Editing a minibinder against a Cajanus cajan Pol polyprotein

The surface that the binder covers is mostly helical, with exposed nonpolar side chains lying among charged ones and a lysine-rich loop at one end. It belongs to the retrovirus-related Pol polyprotein from transposon TNT 1-94 of Cajanus cajan, and the sequence used may be a single domain. All structures and binding effects here are inferred by computation, not observed in experiments.

Target sequence: MGTISANEVWNTIQEEFQGSDEVHNFKLHSLRCEFELIKMKKFESIKDYYSIVKEIVSHMRAYEKNIFDKKIVEKILILITSKYDAIATGIEQTNDLSTLSVRQLMSSLETYEQRLKR

Starting binder, 90 residues: SDERIAELLAEMMNLPAEFVEKVDKVGDDLEKIIKEGKKFEKKLGNLTDEAIKLAKKVKDPKKRKRLIELNNLQHDKNKKFLKREVKRYQ

Here is the predicted structure of the unmutated complex.
């Protein structure tokens, strides 16, 4: 996790573009940092975790509509718990991550989760 | 000063990471996690109050408005983050 410095905030405050999306860019940056922090907890189901991810992604997309699923999928694969390592590796080796949607990823993880319960 | 406001905003922006680190050390003790949530909400309030007090002294009306808006935005986001993170353990 990166630490945000006072200099970074200072530079944002000093930018002079009126009518630019400086406030929106600040919000987006803050939300991206937040997404990096939301690791799946051992006690959470994929469904519950997906609910949190959907909320954060929806907020980010309110400020930048061109956030591609690929970036989100890649982050989720890092943030889920290690009990999903086998399916994560399989997905990375057998799929083009640039074409895999977040919904498709989560559906696969939910199916795998059900098999683990058995 | 502007530099002090930037320091306070940076502390507010880093507050979620600090909370996650603290809660990770606490483990699965719900009562302790709730207590940490309350401590961080108080810390957030103190940082926000100081930053807004300083921002109100800024003479340029456009800069003053922007600083207050950024402060309120970060405060609201942090408060929601803390509540959501604690709720995950419930």
């Amino acid at each position: 996790m990166g630490t945000i410095s006072a200099n970074e905030v200072w530079n944002t405050i000093q930018e002079e573009f009126q009518g630019s999306d400086e406030v929106h860019n600040f919000k987006l940056h803050s939300l991206r940092c937040e997404f990096e922090l939301i690791k799946m907890k051992k006690f959470e189901s994929i469904k519950d975790y997906y609910s949190i991810v959907k909320e954060i992604v929806s907020h980010m997309r309110a400020y930048e509509k061109n956030i591609f699923d690929k970036k989100i999928v890649e982050k989720i694969l890092i943030l889920i718990t290690s009990k999903y390592d086998a399916i994560a590796t399989g997905i990375e080796q057998t799929n083009d991550l640039s074409t895999l949607s977040v919904r498709q990823l989560m559906s696969s993880l939910e199916t795998y989760e059900q098999r683990l319960k058995r | 000063s502007d530099e002090r406001i930037a320091e306070l905003l940076a502390e507010m922006m880093n507050l979620p990471a600090e909370f996650v680190e603290k809660v990770d050390k606490v483990g699965d003790d719900l009562e302790k996690i709730i207590k940490e949530g309350k401590k961080f909400e108080k810390k957030l309030g103190n940082l926000t109050d100081e930053a807004i007090k300083l921002a109100k002294k800024v003479k340029d009306p456009k800069k003053r408005k922007r600083l207050i808006e950024l402060n309120n935005l970060q405060h609201d986001k942090n408060k929601k983050f803390l509540k959501r993170e604690v709720k995950r353990y419930q």

The binder's helix 1 lies along target residues from T3 to W10 and reaches F26, L37 and K41. Its helix 3 runs from target I13 and E22, past S30 and E34, to the loop around K41. Each step edits the incumbent, the best design so far.

Step 1 is A to M at position 10. The complex is predicted to be looser than with the starting design. In helix 1, the alanine rests against target A6, whereas methionine reaches V9. Binder L9 shifts from target V9 to I13, suggesting that the longer side chain crowds its neighbour.

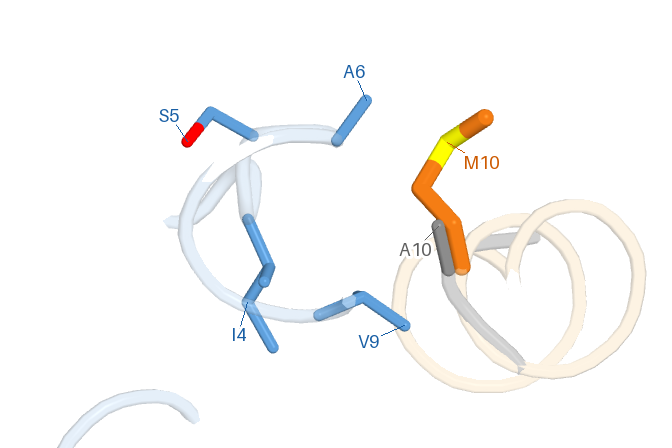
A to M at position 10, with the old side chain gray, the new one orange and target I4, S5, A6 and V9 blue. In every panel, a dashed line is a polar contact in that particular model; the text follows the consensus of the predictions, so the two can differ.

Step 2 puts Q to A at position 74 into the binder, and predicted affinity holds. Helix 3 loses a hydrogen bond to target S30, and alanine finds no lasting partner. The bond may be worth little because water can satisfy the same groups. The incumbent stays.

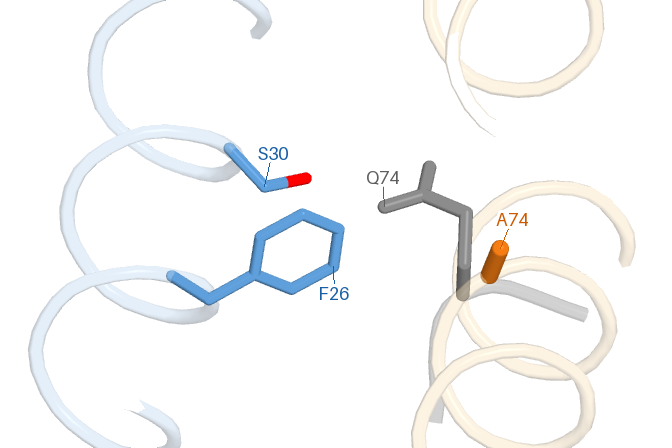
Q to A at position 74, beside target F26 and S30.

Step 3 combines V to L at position 20 with R to V at position 88. The modelled interaction is far weaker than the incumbent's. Binder V20 only grazes target L37, but R88, near the end of helix 3, hydrogen-bonds to the target's K39 backbone, lies against K41 and I52, and pairs with E44. Valine lacks that reach and charge, a plausible cause, though the edits are not separated and the variant cannot be placed reliably.

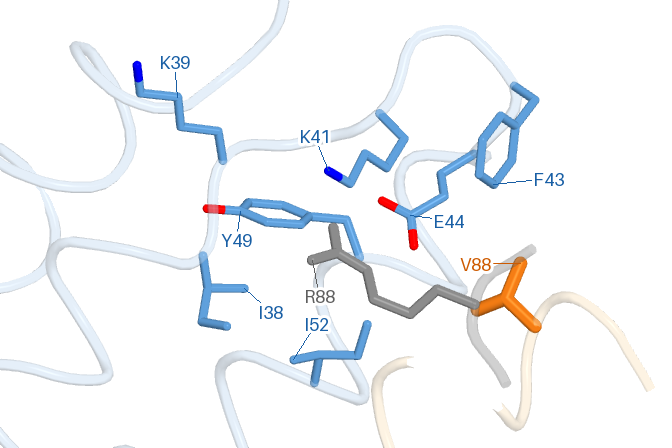
R to V at position 88, with the variant laid onto the earlier pose near target K39, K41, E44 and I52.

Step 4 is E to W at position 85. The computed complex is far looser. The glutamate in helix 3 forms a salt bridge with target K41, while the variant has no dependable binding position. Added bulk, lost charge or both could be responsible.

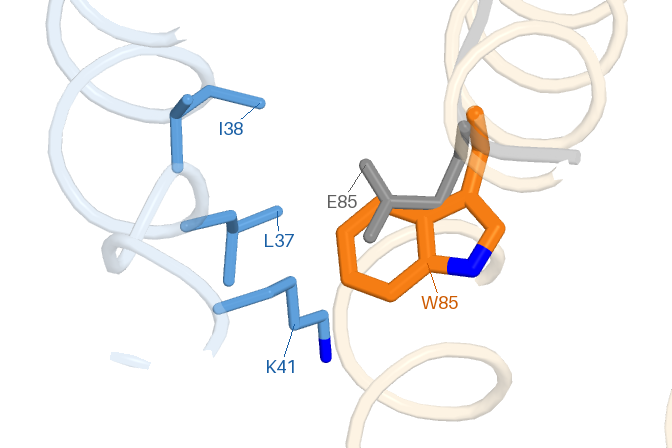
E to W at position 85, with target L37, I38 and K41.

Step 5 introduces E to P at position 3 and L to F at position 9, and predicted affinity falls. Proline gives up the glutamate's contact with target W10, and phenylalanine meets target I13 instead of V9. Either edit might unsettle the way helix 1 sits.

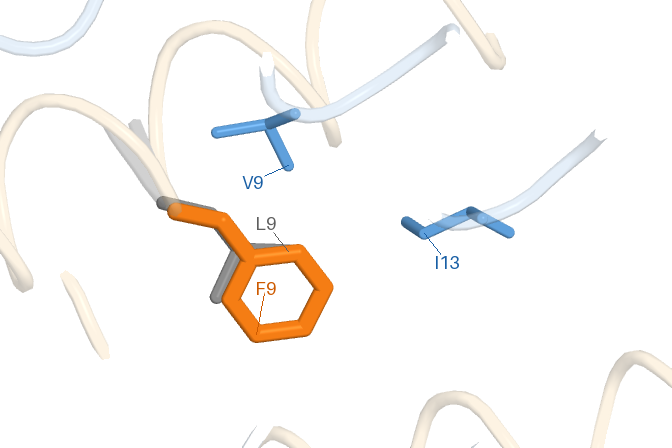
L to F at position 9, with target V9 and I13.

In step 6, carrying K to R at position 63 and K to M at position 77, the binder is expected to interact more strongly. Position 63 has little target contact with either residue. At 77, lysine's hydrogen bond to target S30 and salt bridge with E34 give way to methionine lying against K27, S30 and L31. A flexible nonpolar chain plausibly suits this patch, although neither edit is tested alone. Both enter the new incumbent.

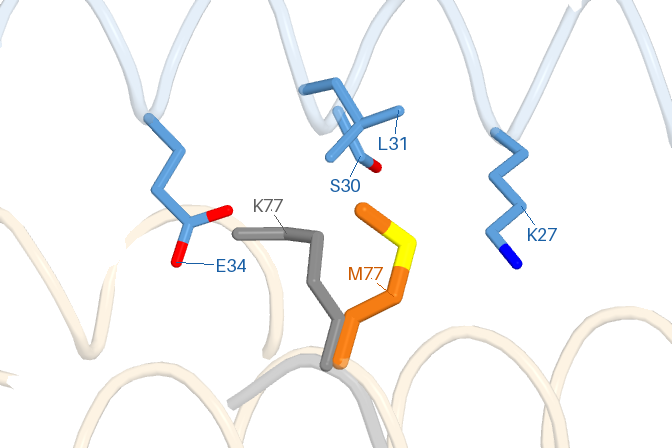
K to M at position 77, with target K27, S30, L31 and E34.

Step 7 is R to N at position 84. The modelled complex is about as tight as the incumbent's. Arginine bridges to target E34 and touches I56, while the shorter asparagine only brushes E55. Binder K80, a turn away on helix 3, picks up target E55 and H59, which may compensate. The edit is not kept.

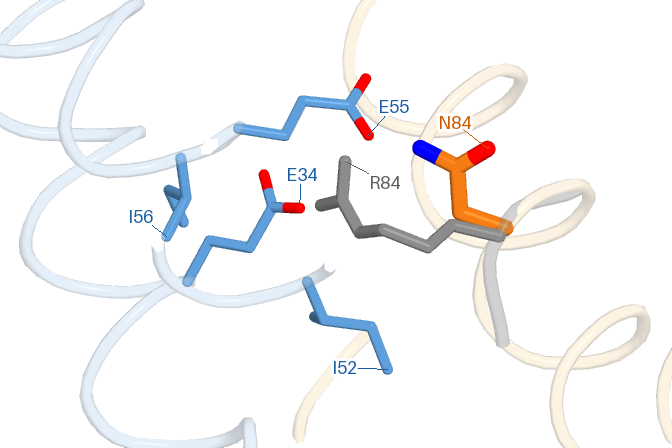
R to N at position 84, among target E34, I52, E55 and I56.

Step 8 puts in R to M at position 88, and predicted affinity falls steeply. No trustworthy bound arrangement emerges. Methionine is long but cannot reproduce arginine's bonds to the target's K39 backbone and E44. This edit stands alone, so it points to those polar contacts as important, despite the like charge of target K41 nearby.

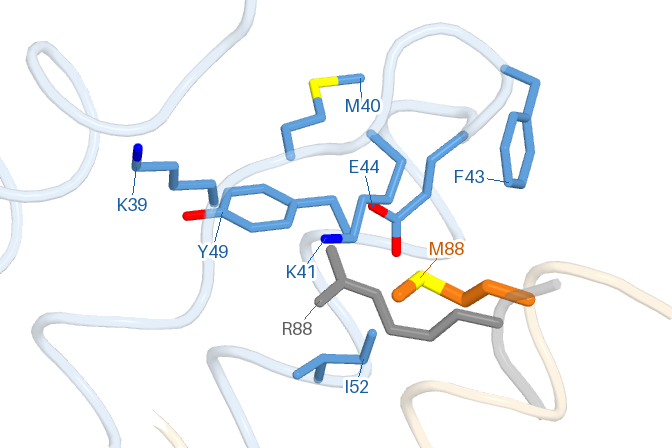
R to M at position 88, with target K39, K41, E44 and I52.

In step 9, with P to L at position 16, the computed interaction is stronger than the incumbent's. Proline hardly reaches target L37, whereas leucine settles against it, and removing a proline may also steady helix 1. Binder F81 gains target L37 too, M13 gains target V9, and E85 regains its bridge to target K41. The edit is carried forward.

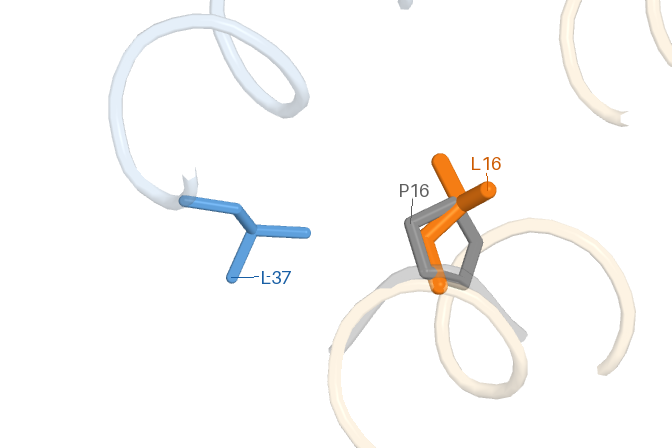
P to L at position 16, next to target L37.

Step 10 pairs L to Q at position 9 with R to K at position 88. The complex is predicted to be far looser, and its geometry is uncertain. Glutamine puts a polar group where the incumbent's leucine meets target V9 and F26. Lysine keeps the charge at 88 but may not span the target's K39 backbone and E44 as arginine does. Either edit could contribute.

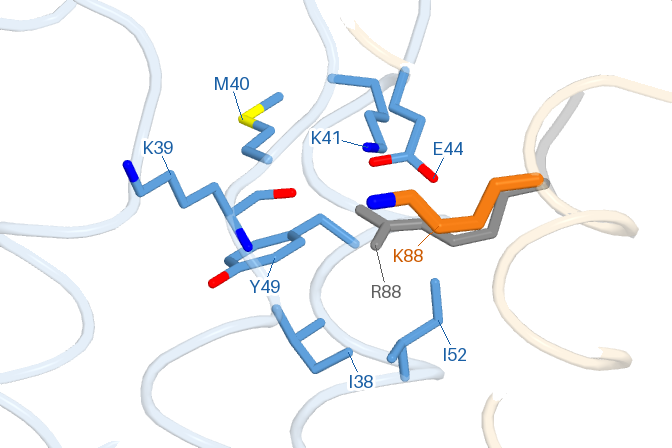
R to K at position 88, with the variant laid onto the earlier pose near target K39, K41, E44 and I52.

Step 11 introduces L to Y at position 73 and R to F at position 88, and computed affinity drops sharply. Tyrosine loses leucine's faint contact with target V23 and K27. Phenylalanine leans on target K41, F43 and E44 without arginine's polar bonds. The binder shifts, and its R84 leaves target E34 for E44. Nonpolar contact seems a poor substitute at 88, though tyrosine may share the blame.

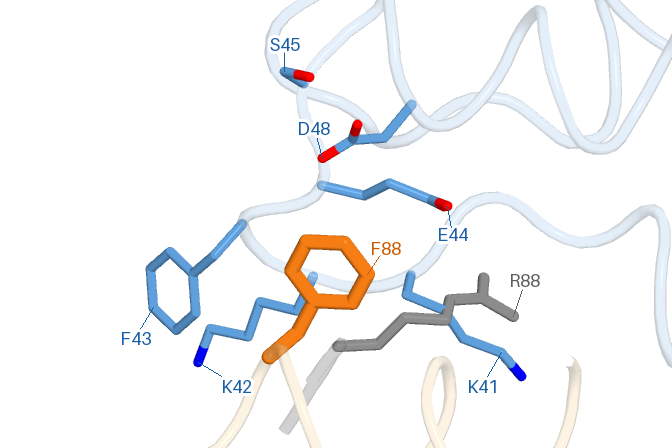
R to F at position 88, with the old binder laid onto the new pose near target K41, F43 and E44.

In step 12, bearing L to I at position 73, the binder is expected to match the incumbent. This helix 3 position goes from skimming target V23 and K27 to resting on F26 and K27. The closer contact brings no evident benefit, and leucine stays.

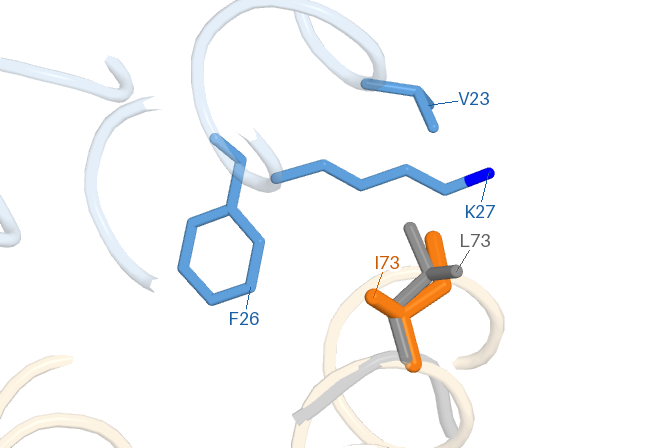
L to I at position 73, with target V23, F26 and K27.

Step 13 combines M to E at position 13 with L to Y at position 70. The modelled complex is about as tight as before. Methionine touches target I4, V9, F26, H29 and S30, of which glutamate keeps only I4, and binder L16 loses target L37. Tyrosine retains leucine's contacts with target I13, V23 and F26 and adds E22. A loss and a gain may cancel, or both may be small. Neither edit is kept.

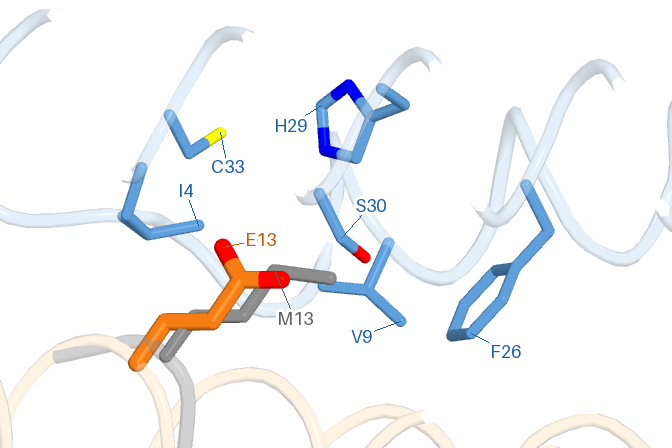
M to E at position 13, with target I4, V9, F26, H29 and S30.

Step 14 puts in L to M at position 73, and predicted affinity holds. Methionine lies against target K27, which leucine only skims. As with isoleucine, fuller contact here seems to add little, and the incumbent is unchanged.

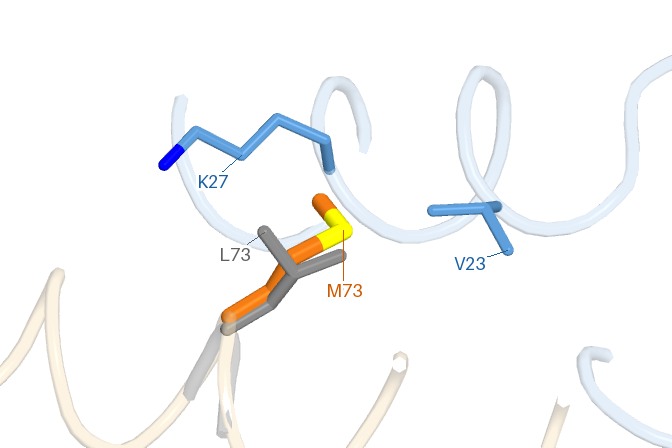
L to M at position 73, beside target V23 and K27.

In step 15, carrying L to Q at position 70 and R to A at position 88, the binder forms a far weaker modelled interaction and cannot be positioned with confidence. Glutamine brings polarity to the nonpolar patch of target I13, V23 and F26, and alanine cannot make arginine's bonds to the loop. Step 8 suggests that losing arginine could suffice, so glutamine's effect remains unknown.

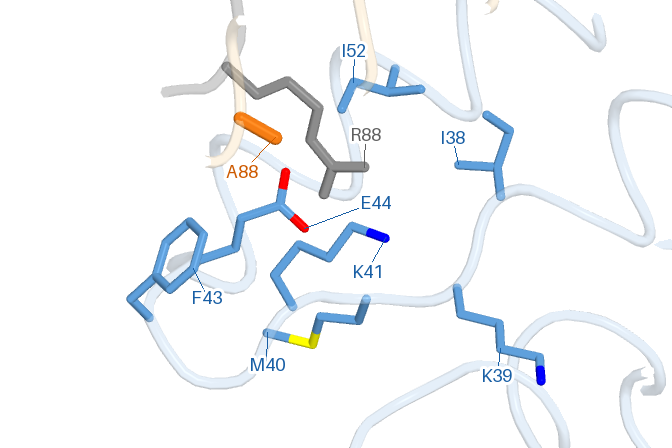
R to A at position 88, with target K39, K41, E44 and I52.

Step 16 is E to F at position 7. The complex is predicted to be no tighter or looser than the incumbent's. Both side chains touch target A6 from helix 1, and the ring finds no further partner, which may explain the indifference. Glutamate stays.

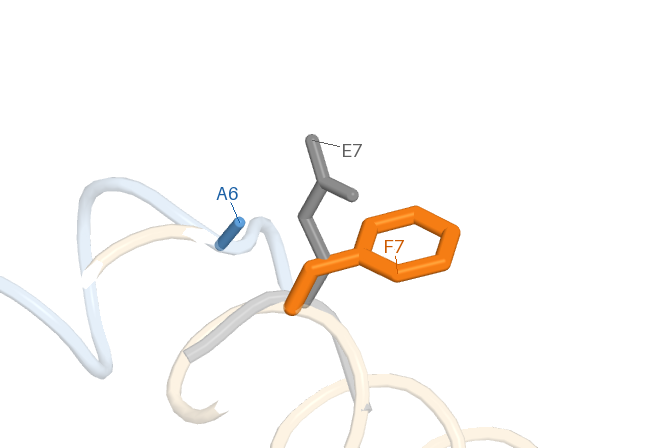
E to F at position 7, next to target A6.

Step 17 puts in L to M at position 70, and predicted affinity rises. Methionine keeps target V23 and F26 and trades I13 for E22. Along helix 3, binder M77 gains target E34, and binder R84 gains target I52 and a salt bridge with E55, while some contacts with target V9, W10 and K27 lapse. The unbranched chain may let helix 3 seat better. The edit is kept.

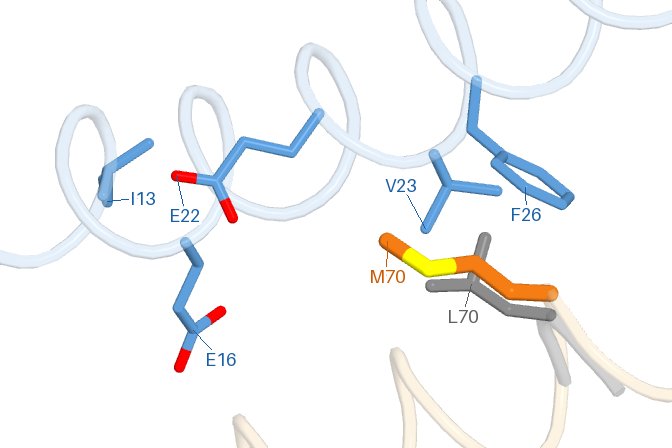
L to M at position 70, with target I13, E22, V23 and F26.

The best design overall carries P to L at position 16, K to R at position 63, L to M at position 70 and K to M at position 77. It is predicted to bind far better than the start, with a confidently modelled interface.

Final sequence: SDERIAELLAEMMNLLAEFVEKVDKVGDDLEKIIKEGKKFEKKLGNLTDEAIKLAKKVKDPKRRKRLIEMNNLQHDMNKKFLKREVKRYQ

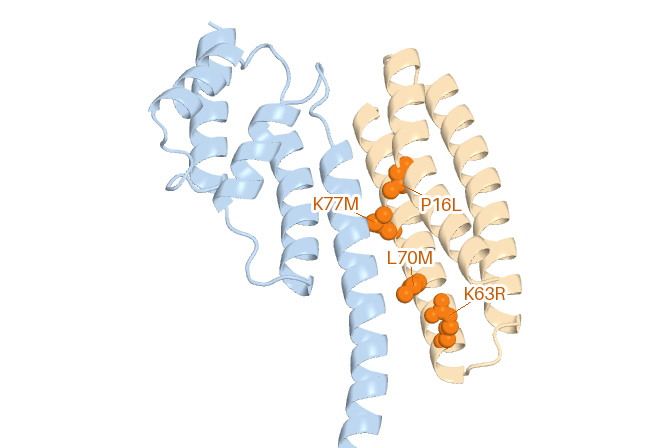
The whole final complex, with the target pale blue, the binder pale orange and side chains that differ from the start as orange spheres.

The predictions favor a binder whose helix 3 carries most of the interface, with arginine at position 88 reaching the target's K39 backbone and E44. Every variant lacking it fares far worse, though only methionine is tried alone. They also favor nonpolar side chains along the target's helical face: leucine at 16 against L37, methionine at 70 against V23 and F26, and probably methionine at 77 against S30 and L31. Binder F81 and Y89 add aromatic contacts whose worth is untested.

Binder positions 7, 73, 74 and 84 tolerate the single edits tried, without predicted gain. Besides replacing R88, the predictions argue against methionine in place of the small alanine at 10, tryptophan in place of glutamate at 85, and proline at 3 together with phenylalanine at 9.